The starting design is a 63-residue minibinder against a DUF304 domain-containing protein from Ferruginibacter sp. Structures and outcomes here are all computed, with no affinity measurements behind them.

Target sequence: MNENYKIDILKNTPNQSKEARIGKYIYMYGFLFVGIYYIIYTVSISRDWSNYPLGLVALIFSAKSYLQINGLWIYKRYFSINIDSIRWQKNIFDRANLRWSAIIQISFKNSSIDFKLATNKIKSFSLAHITALQIDELKELISRRSHESGIKYIAE

Starting design: DDDDDDVAELFAVLLRLFLSDDDDDVEEALRKAEGFPGIAPLIKISAEFDEKFNGEGYADVLR

Computed backbone of the complex, before any changes:
């Protein structure tokens, strides 16, 4: 009988101090002010189109900071192992939901965990930003689950 | 079909960075920003924000 396991993988090492929270908002509002001011200045005063992208970039980063602070789902990061599947999300482009039955081989490398599927496709989970303690936990967990599921396991 | 392509490439990478929040996208954005004065500092400041307050994800890109 296997229990569910979940490891929350924080791209951002937790810094929950009062100073860190205040700093997040300072950066967000700083980008906002720069973006709005520069766009208005460029359109109304300088009329130099080459400066327009600067304001837009600042607004994009303000929006990004706002969404990150509010915990939008696309910025959530996790690695989850349950009885039926392995799931992860590092970003909106790096997501997977792999059933154990579809995995034929697991390779635990220095920089990634490679899951070879029955279709011969490889899905990789990058170990970037994973602490050494978390890597040891993942090695033990995946080794045990692959042994229980009869999946070929290769560690480097 | 020339100068507009450079702007489009920059914002395509920035949109990808906005959605992915990944070290490789920061590095690509810095490369595309070389032709646009003032944009590289904004990208570096955003990466500094993530490094200082949200984790260490961008430190290797800034070296």
């Amino acid at each position: 009988m296997n229990e569910n396991y979940k490891i929350d993988i924080l791209k951002n090492t937790p810094n929950q101090s009062k100073e860190a929270r205040i700093g997040k908002y300072i950066y967000m509002y700083g980008f906002l002010f720069v973006g709005i001011y520069y766009i208005i200045y460029t359109v109304s005063i300088s009329r130099d189109w080459s400066n327009y992208p600067l304001g837009l970039v600042a607004l994009i980063f303000s929006a990004k900071s706002y969404l990150q602070i509010n915990g939008l789902w696309i910025y959530k990061r996790y690695f989850s192992i349950n009885i039926d599947s392995i799931r992860w999300q590092k970003n909106i482009f790096d997501r997977a939901n792999l059933r154990w039955s579809a995995i034929i081989q697991i390779s635990f490398k220095n920089s990634s965990i490679d899951f070879k599927l029955a279709t011969n496709k490889i899905k990789s989970f990058s170990l970037a930003h994973i602490t050494a303690l978390q890597i040891d936990e993942l090695k033990e967990l995946i080794s045990r689950r692959s042994h229980e599921s009869g999946i070929k396991y290769i560690a480097e | 079909d020339d100068d507009d392509d450079d702007v489009a490439e920059l914002f395509a990478v920035l949109l990808r960075l906005f959605l992915s929040d990944d070290d490789d996208d920061v590095e690509e954005a810095l490369r595309k920003a070389e032709g646009f004065p003032g944009i590289a500092p904004l990208i570096k400041i955003s990466a500094e924000f993530d490094e200082k307050f949200n984790g260490e994800g961008y430190a290797d890109v800034l070296r």

The binder rests mainly on its first and third helices. From the first, Phe11, Leu14, Leu17 and Phe18 cover a largely hydrophobic helical stretch of the target running from Pro53 to Leu67, while Leu19 and Ser20 reach the target's Phe93. From the third, Ile39, Leu42, Ile43 and Ser46 gather around the target's Val57 and Phe61, and Ile45, Phe49 and Phe53 lie along the target helix bearing Tyr27. The binder's Asp21 and Asp50 both pair with the target's Lys64.

## Position 46

The variant changes Ser46 to Ala, in the third helix, where the serine sits against the target's Phe61. It ranks far worse than the starting design, and no reliable binding pose emerges. Alanine ordinarily suits both a helix and an aromatic neighbor, so the contacts do not explain this result.

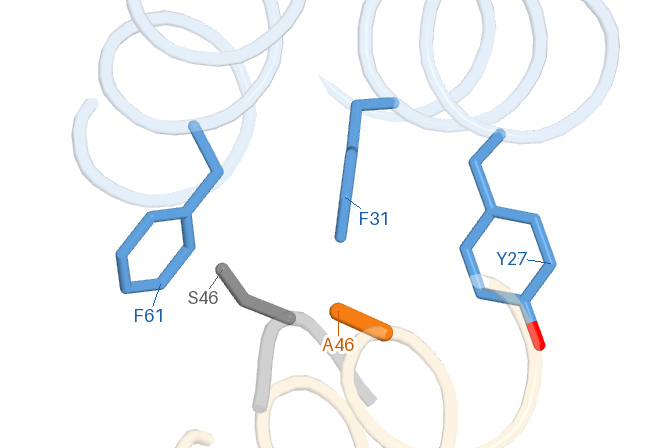
Ser46 to Ala, overlaid on the earlier pose near the target's Tyr27, Phe31 and Phe61, with the old side chain gray, the new one orange and target residues blue. Throughout, dashed lines are the polar contacts of just the one model drawn; the text counts only contacts that most of the models share.

## Position 21

Asp21 to Gly removes a loop side chain that forms salt bridges with the target's Lys64 and Arg77 and a hydrogen bond with its Gln68. The modelled interaction gets stronger, and this becomes the best design so far. Gly21 only grazes the target's Arg77, so the gain comes despite lost polar contacts. Glycine may let the loop settle more comfortably, or ease repulsion within a run of aspartates.

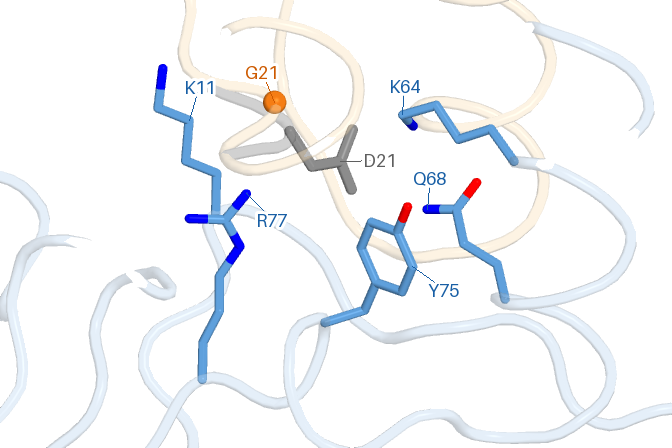
Asp21 to Gly, with the target's Lys64, Gln68 and Arg77.

## Positions 18, 49 and 63

This variant combines Phe18 to Pro, Phe49 to Met and Arg63 to Gln. Phe18 contacts the target's Ile60, Ala63, Lys64 and Leu67, and its backbone hydrogen-bonds to the target's Tyr75. Phe49 lies against the target's Lys24, Tyr27, Ser65 and Gln68, while Arg63 has no lasting partner.

Predicted binding is much weaker, with no dependable pose. Proline is the natural suspect because it disrupts helical hydrogen bonding, though its effect is not isolated.

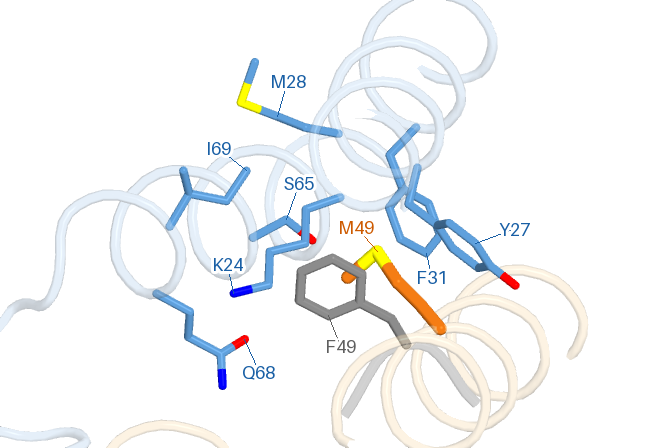
Phe49 to Met, overlaid on the earlier pose near the target's Lys24, Tyr27, Ser65 and Gln68.

## Position 18

Phe18 to Val puts a small, branched side chain where the ring spans the target's Ile60, Ala63, Lys64 and Leu67. The replacement is predicted to be neutral and is not kept. Val18 touches the target's Phe61 and Lys64 and retains the backbone bond to Tyr75, while the binder's Leu17 loses contact with that same Phe61. The large ring appears dispensable.

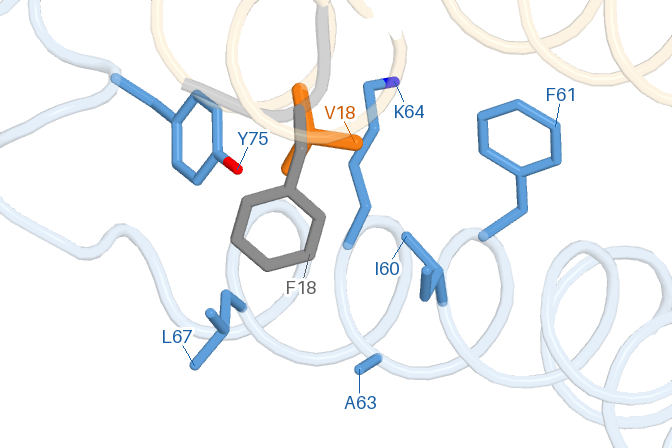
Phe18 to Val, with the target's Ile60, Phe61, Lys64 and Tyr75.

## Positions 20, 49 and 53

The replacements are Ser20 to Ile, Phe49 to Arg and Phe53 to Gln. Ser20 touches the target's Asn91 and Phe93 and bonds through its backbone to Arg77. Both phenylalanines cover the target's Lys24 and Tyr27, with Phe53 also reaching Ala20 and Gly23 and making a backbone bond to Asn15.

The variant ranks far worse and cannot be placed with confidence. Turning two neighboring aromatics polar probably strips hydrophobic cover from the target helix, although the isoleucine may contribute.

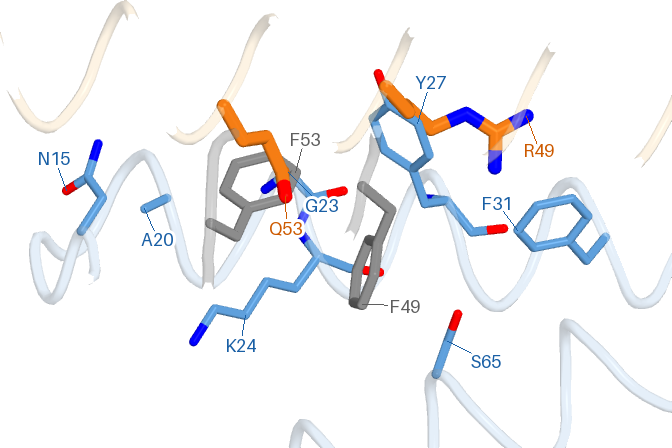
Phe53 to Gln and Phe49 to Arg, overlaid on the earlier pose near the target's Ala20, Gly23, Lys24 and Tyr27.

## Position 22

Asp22 to Glu lengthens a loop residue that pairs with the target's Arg77. The ranking hardly moves, and the aspartate stays. Glu22 keeps the salt bridge and adds a hydrogen bond to the target's Asn91, suggesting that either acid serves here.

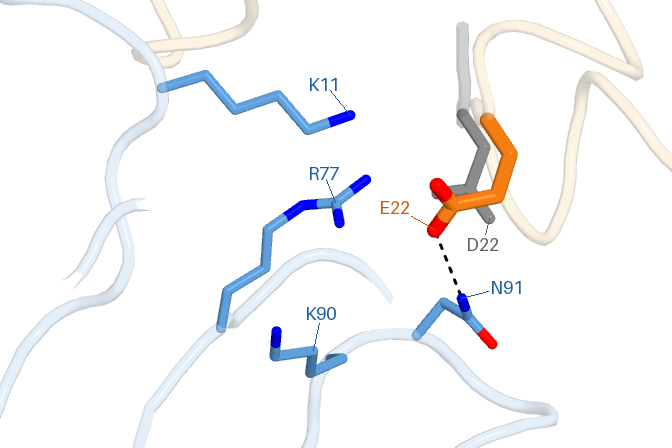
Asp22 to Glu, with the target's Arg77 and Asn91.

## Positions 7, 23, 24 and 49

This variant makes Val7 to Leu, Asp23 to Val, Asp24 to Glu and Phe49 to Met. Val7 and Asp24 have no consistent target contact, Asp23 pairs with the target's Lys11, and Phe49 spans the target's Lys24, Tyr27, Ser65 and Gln68.

It is predicted to bind more tightly than the best design so far, and all four replacements carry forward. Leu7 reaches the target's Pro53, and Met49 rests on its Tyr27. Val23 merely brushes the target's His129, and Glu24 stays free. New hydrogen bonds join the binder's Gly21 backbone to the target's Arg77, and the binder's Asn54 to the target's Lys24. Leucine may usefully extend the hydrophobic face, but no single replacement can take the credit.

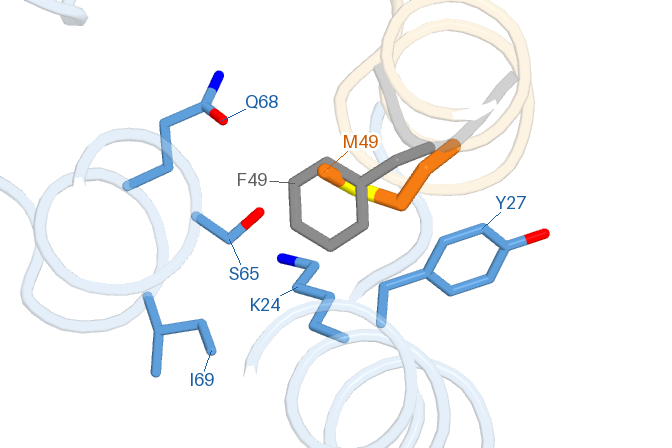
Phe49 to Met, with the target's Lys24, Tyr27, Ser65 and Gln68.

## Position 59

Ala59 to Asp adds a charge at a loop position with no regular target contact. Predicted binding is essentially unchanged, so the alanine remains. Asp59 pairs with the target's Lys11, and the binder's Ser46 and Met49 gain contacts, but its Leu17 and Phe18 lose some packing. These changes may cancel, and an exposed salt bridge often adds little because water competes for both charges.

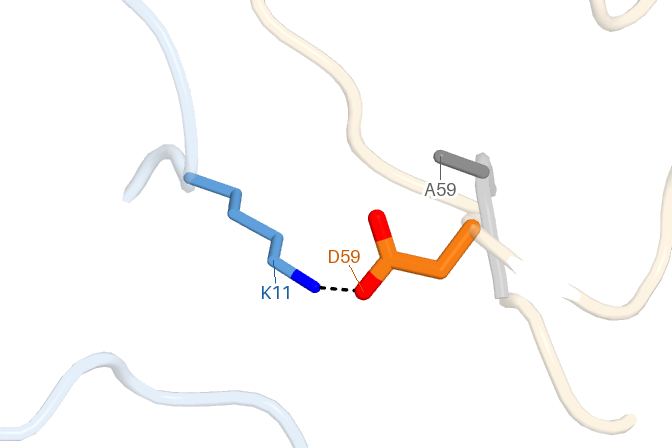
Ala59 to Asp, with the target's Lys11.

## Position 18 again

Phe18 to Val is now made in the design carrying Leu7 and Met49, where the ring still covers the target's Ile60, Ala63, Lys64 and Leu67. The variant ranks about level with the best design so far and is set aside. Valine again meets the target's Phe61 and Lys64 and keeps the backbone bond to Tyr75, which may matter more than side-chain size.

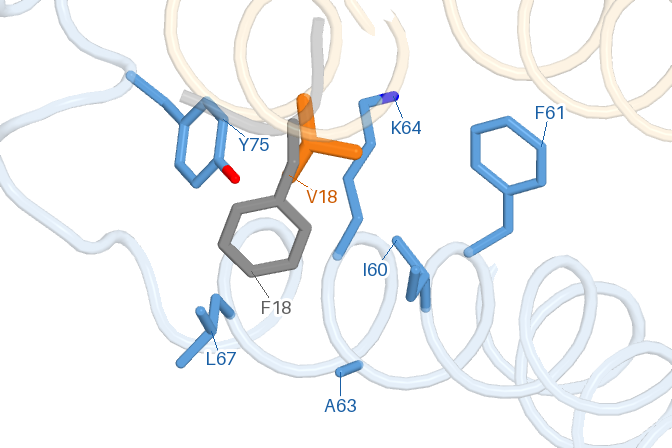
Phe18 to Val, with the target's Phe61, Ala63, Lys64 and Leu67.

## Positions 45, 46, 49 and 60

Ile45 to Ala, Ser46 to Ala, Met49 to Phe and Asp60 to Glu come together. Ile45 touches the target's Tyr27 and Phe31, Ser46 its Phe31 and Phe61, and Met49 its Tyr27. Asp60 has no steady partner.

The modelled interaction gets weaker. Ala45 scarcely reaches the two rings, whereas Ala46 keeps the serine's contacts, Phe49 covers the target's Lys24 and Tyr27, and Glu60 remains free. The binder's Ile39, Leu42 and Asp50 each lose a contact too. Reduced bulk at position 45 plausibly loosens the third helix, though this is not tested alone.

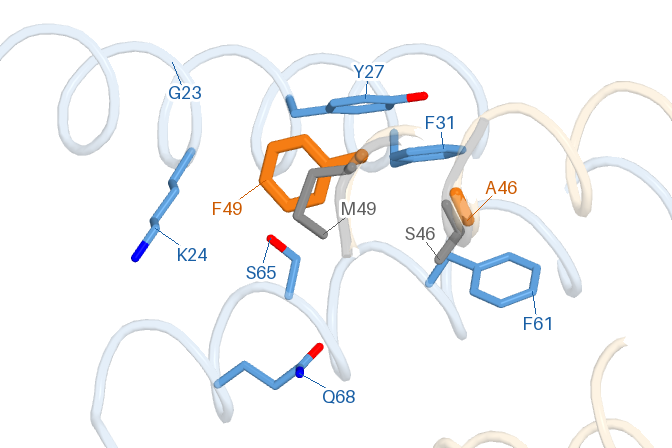
Met49 to Phe and Ser46 to Ala, with the target's Lys24, Tyr27, Phe31 and Phe61.

## Positions 16, 52 and 56

Here the replacements are Arg16 to Glu, Lys52 to Leu and Glu56 to Ile. Arg16 lies against the target's Phe93, and Lys52 skims its Asn15. Glu56 pairs with the target's Arg77 and bonds through its backbone to Asn12.

The set is predicted to be strongly deleterious, leaving no trustworthy pose. Isoleucine cannot keep the salt bridge, and glutamate suits an aromatic face less well than arginine, so either could be responsible.

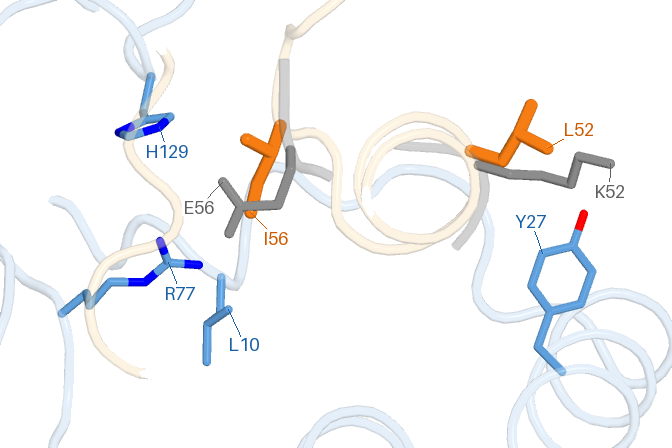
Glu56 to Ile and Lys52 to Leu, overlaid on the earlier pose near the target's Leu10, Tyr27 and Arg77.

## Positions 17, 20, 39 and 46

The variant combines Leu17 to Thr, Ser20 to His, Ile39 to Val and Ser46 to Val. Leu17 and Ser46 both meet the target's Phe61, Ser20 sits by its Arg77, Asn91 and Phe93, and Ile39 covers its Pro53, Leu54 and Val57.

The ranking falls sharply, and the pose becomes uncertain. Shrinking two hydrophobic residues while enlarging both serines may spoil the fit in several places at once.

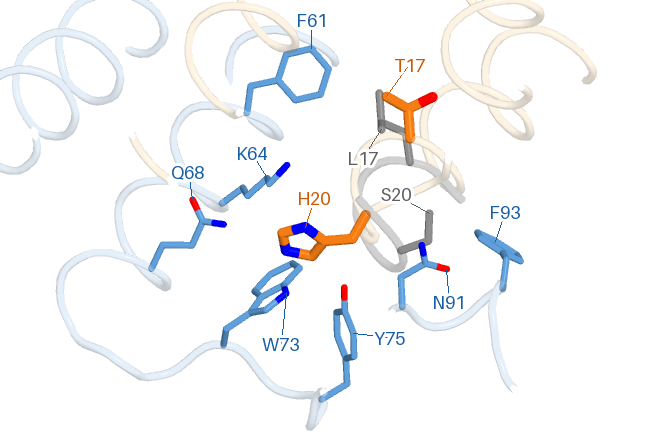
Ser20 to His and Leu17 to Thr, overlaid on the earlier pose near the target's Phe61, Asn91 and Phe93.

## Position 53

Phe53 to Asp swaps an acid for the ring covering the target's Ala20, Gly23, Lys24 and Tyr27, at a position whose backbone bonds to the target's Asn15. This variant is predicted to bind far more weakly.

Asp53 forms a salt bridge with the target's Lys24 but gives up the other contacts. Despite some added packing by the binder's Leu19 and Met49, its Gly21, Asp22 and Asn54 lose polar links. The target's small alanine and glycine probably leave a shelf that suits a broad ring, which a charge pair cannot replace.

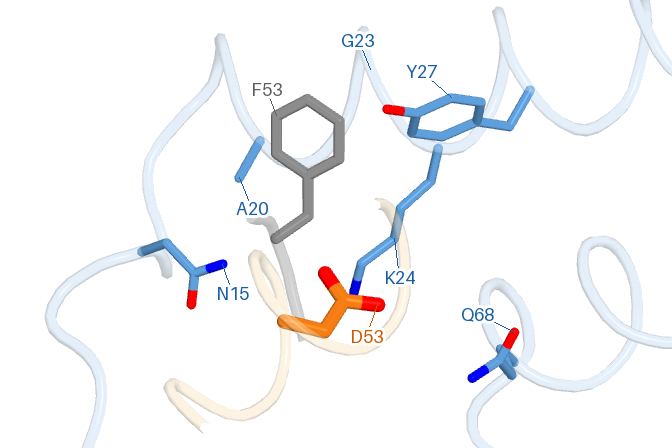
Phe53 to Asp, with the target's Ala20, Gly23, Lys24 and Tyr27.

## Position 19

Leu19 to Ala shortens a side chain in the first helix that rests on the target's Phe93. The modelled interaction gets much weaker. The binder shifts, and Ala19 makes only a backbone hydrogen bond, to the target's Arg95. The binder's Phe11, Arg16 and Leu17 lose packing that new contacts from its Phe36 and Ser46 do not offset. Leucine appears to anchor this end of the helix.

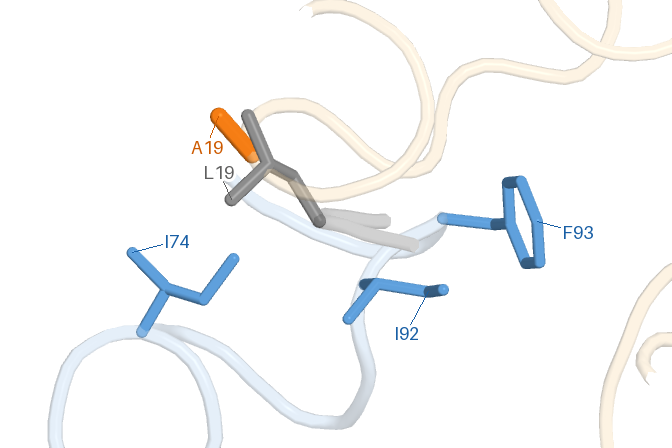
Leu19 to Ala, with the target's Ile74, Ile92 and Phe93.

## Positions 16, 24 and 56

Arg16 to Val, Glu24 to Tyr and Glu56 to Asp are made together. Arg16 contacts the target's Phe93, Glu24 has no fixed partner, and Glu56 engages the target's Asn12 and Arg77.

The variant ranks far worse, without a convincing pose. Shorter side chains at 16 and 56 may fail to reach their partners. Both positions also changed together in an earlier variant, so their roles remain entangled.

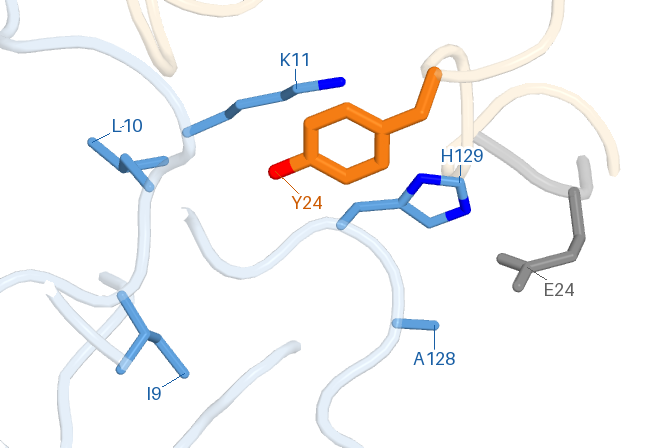
Glu24 to Tyr, overlaid on the earlier pose near the target's Lys11, Ala128 and His129.

## Positions 24, 46, 50 and 55

This variant makes Glu24 to Asp, Ser46 to Tyr, Asp50 to Pro and Gly55 to Lys. Glu24 is free, Ser46 meets the target's Phe31 and Phe61, and Asp50 engages its Lys64 and Gln68. Gly55 forms backbone hydrogen bonds with the target's Lys11 and Asn12.

Predicted binding drops steeply, and no pose is well supported. Tyrosine may crowd the aromatic site, proline may kink the helix while removing a salt bridge, and lysine may resist a loop shape that glycine allows.

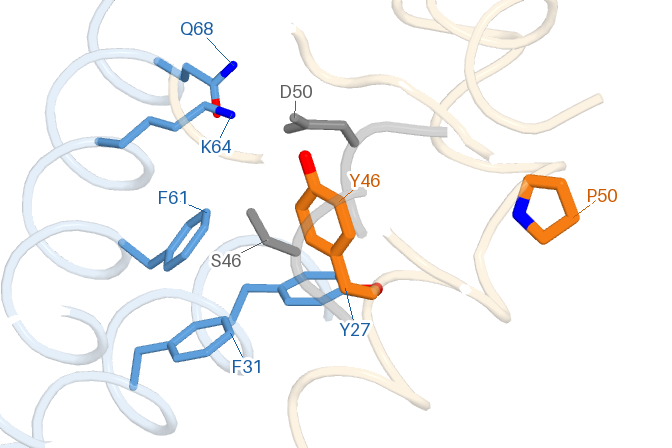
Ser46 to Tyr and Asp50 to Pro, with the target's Phe31, Phe61, Lys64 and Gln68.

## Positions 16, 19, 22 and 51

The replacements are Arg16 to Leu, Leu19 to Phe, Asp22 to Ile and Glu51 to Arg. Arg16 and Leu19 share the target's Phe93, Asp22 engages its Arg77 and Asn91, and Glu51 lightly touches its Asn12.

Together they are predicted to be highly deleterious, and the binder finds no secure placement. Reshaping both partners of the target's Phe93 while removing a nearby salt bridge may be too much, so extra hydrophobicity alone seems insufficient.

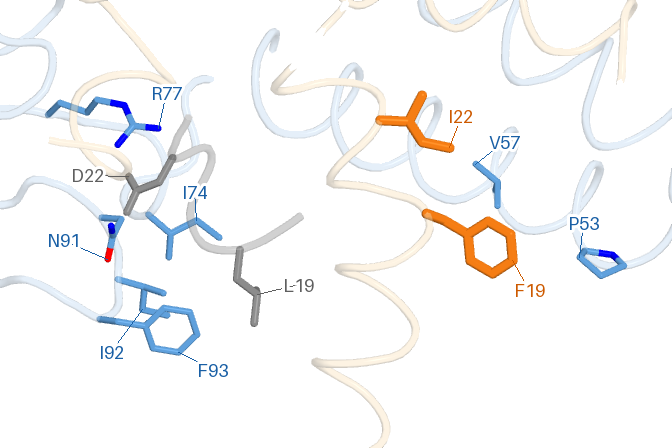
Leu19 to Phe and Asp22 to Ile, overlaid on the earlier pose near the target's Arg77, Asn91 and Phe93.

## Positions 18, 46 and 57

Phe18 to Val and Ser46 to Ala are joined by Gly57 to Asp. Phe18 covers the target's Ile60, Ala63, Lys64 and Leu67, Ser46 meets its Phe31 and Phe61, and Gly57 only brushes its Lys11 and Asn12.

The variant ranks better, and all three replacements are kept. Val18 contacts the target's Ile60, Phe61 and Lys64 and retains the Tyr75 bond. Ala46 touches the same rings as serine, and Asp57 rests against the target's Lys11. The binder's Leu14, Leu15 and Met49 gain packing on the target's Phe61, Ile60 and Ile26, respectively. Meanwhile the binder's Gly21 and Asp22 release the target's Arg77, and its Ile39 leaves the target's Pro53.

Smaller side chains may let the helices reseat, or Asp57 may steady the loop. Since Val18 alone is neutral and Ala46 alone is strongly deleterious in the starting design, the benefit seems to depend on the surrounding sequence.

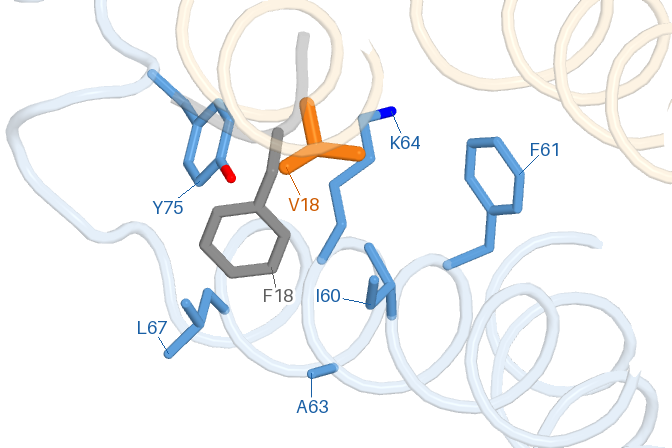
Phe18 to Val, with the target's Ile60, Phe61, Lys64 and Tyr75.

## What the predictions favor

This last variant is the best overall, ranking far better than the start, with a confidently predicted interface. It carries Val7 to Leu, Phe18 to Val, Asp21 to Gly, Asp23 to Val, Asp24 to Glu, Ser46 to Ala, Phe49 to Met and Gly57 to Asp.

Final design: DDDDDDLAELFAVLLRLVLSGDVEDVEEALRKAEGFPGIAPLIKIAAEMDEKFNGEDYADVLR

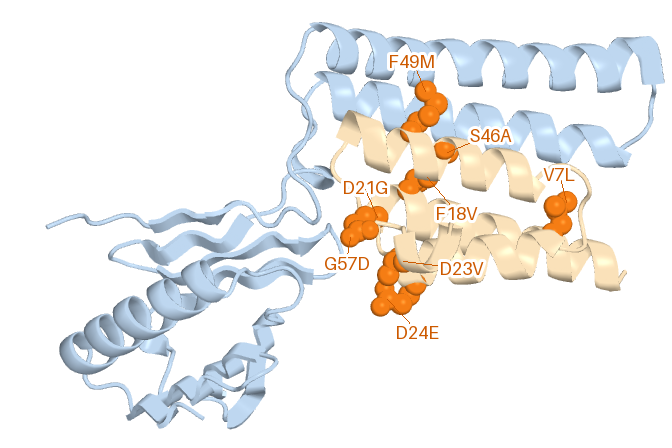
The final complex, with the target pale blue, the binder pale orange and side chains that differ from the start as orange spheres.

The predictions favor continuous hydrophobic cover over the target's Pro53, Val57, Ile60 and Phe61, supplied by the binder's Leu7, Phe11, Leu14, Leu15, Leu17, Ile39, Leu42 and Ile43. The clearest individual requirements flank this core: a side chain like Leu19 against the target's Phe93, and a ring like Phe53 over its Ala20, Gly23 and Lys24. Binder position 18 accepts valine or phenylalanine, and 49 methionine or phenylalanine. Less certainly, 45 needs hydrophobic bulk and 46 a small residue, with alanine working only in some settings.

Around the edge, the favored design has glycine at 21 and keeps Arg16, Ser20 and Gly55, with Asp50 and Glu56 pairing with the target's Lys64 and Arg77. Only the glycine at 21 is tested alone. Added polar contacts at 22 or 59 bring no predicted gain. The predictions argue against trimming the hydrophobic anchors or trading them for charges and, on the evidence of combined replacements, against proline in the contact helices and bulky residues at 20 or 46.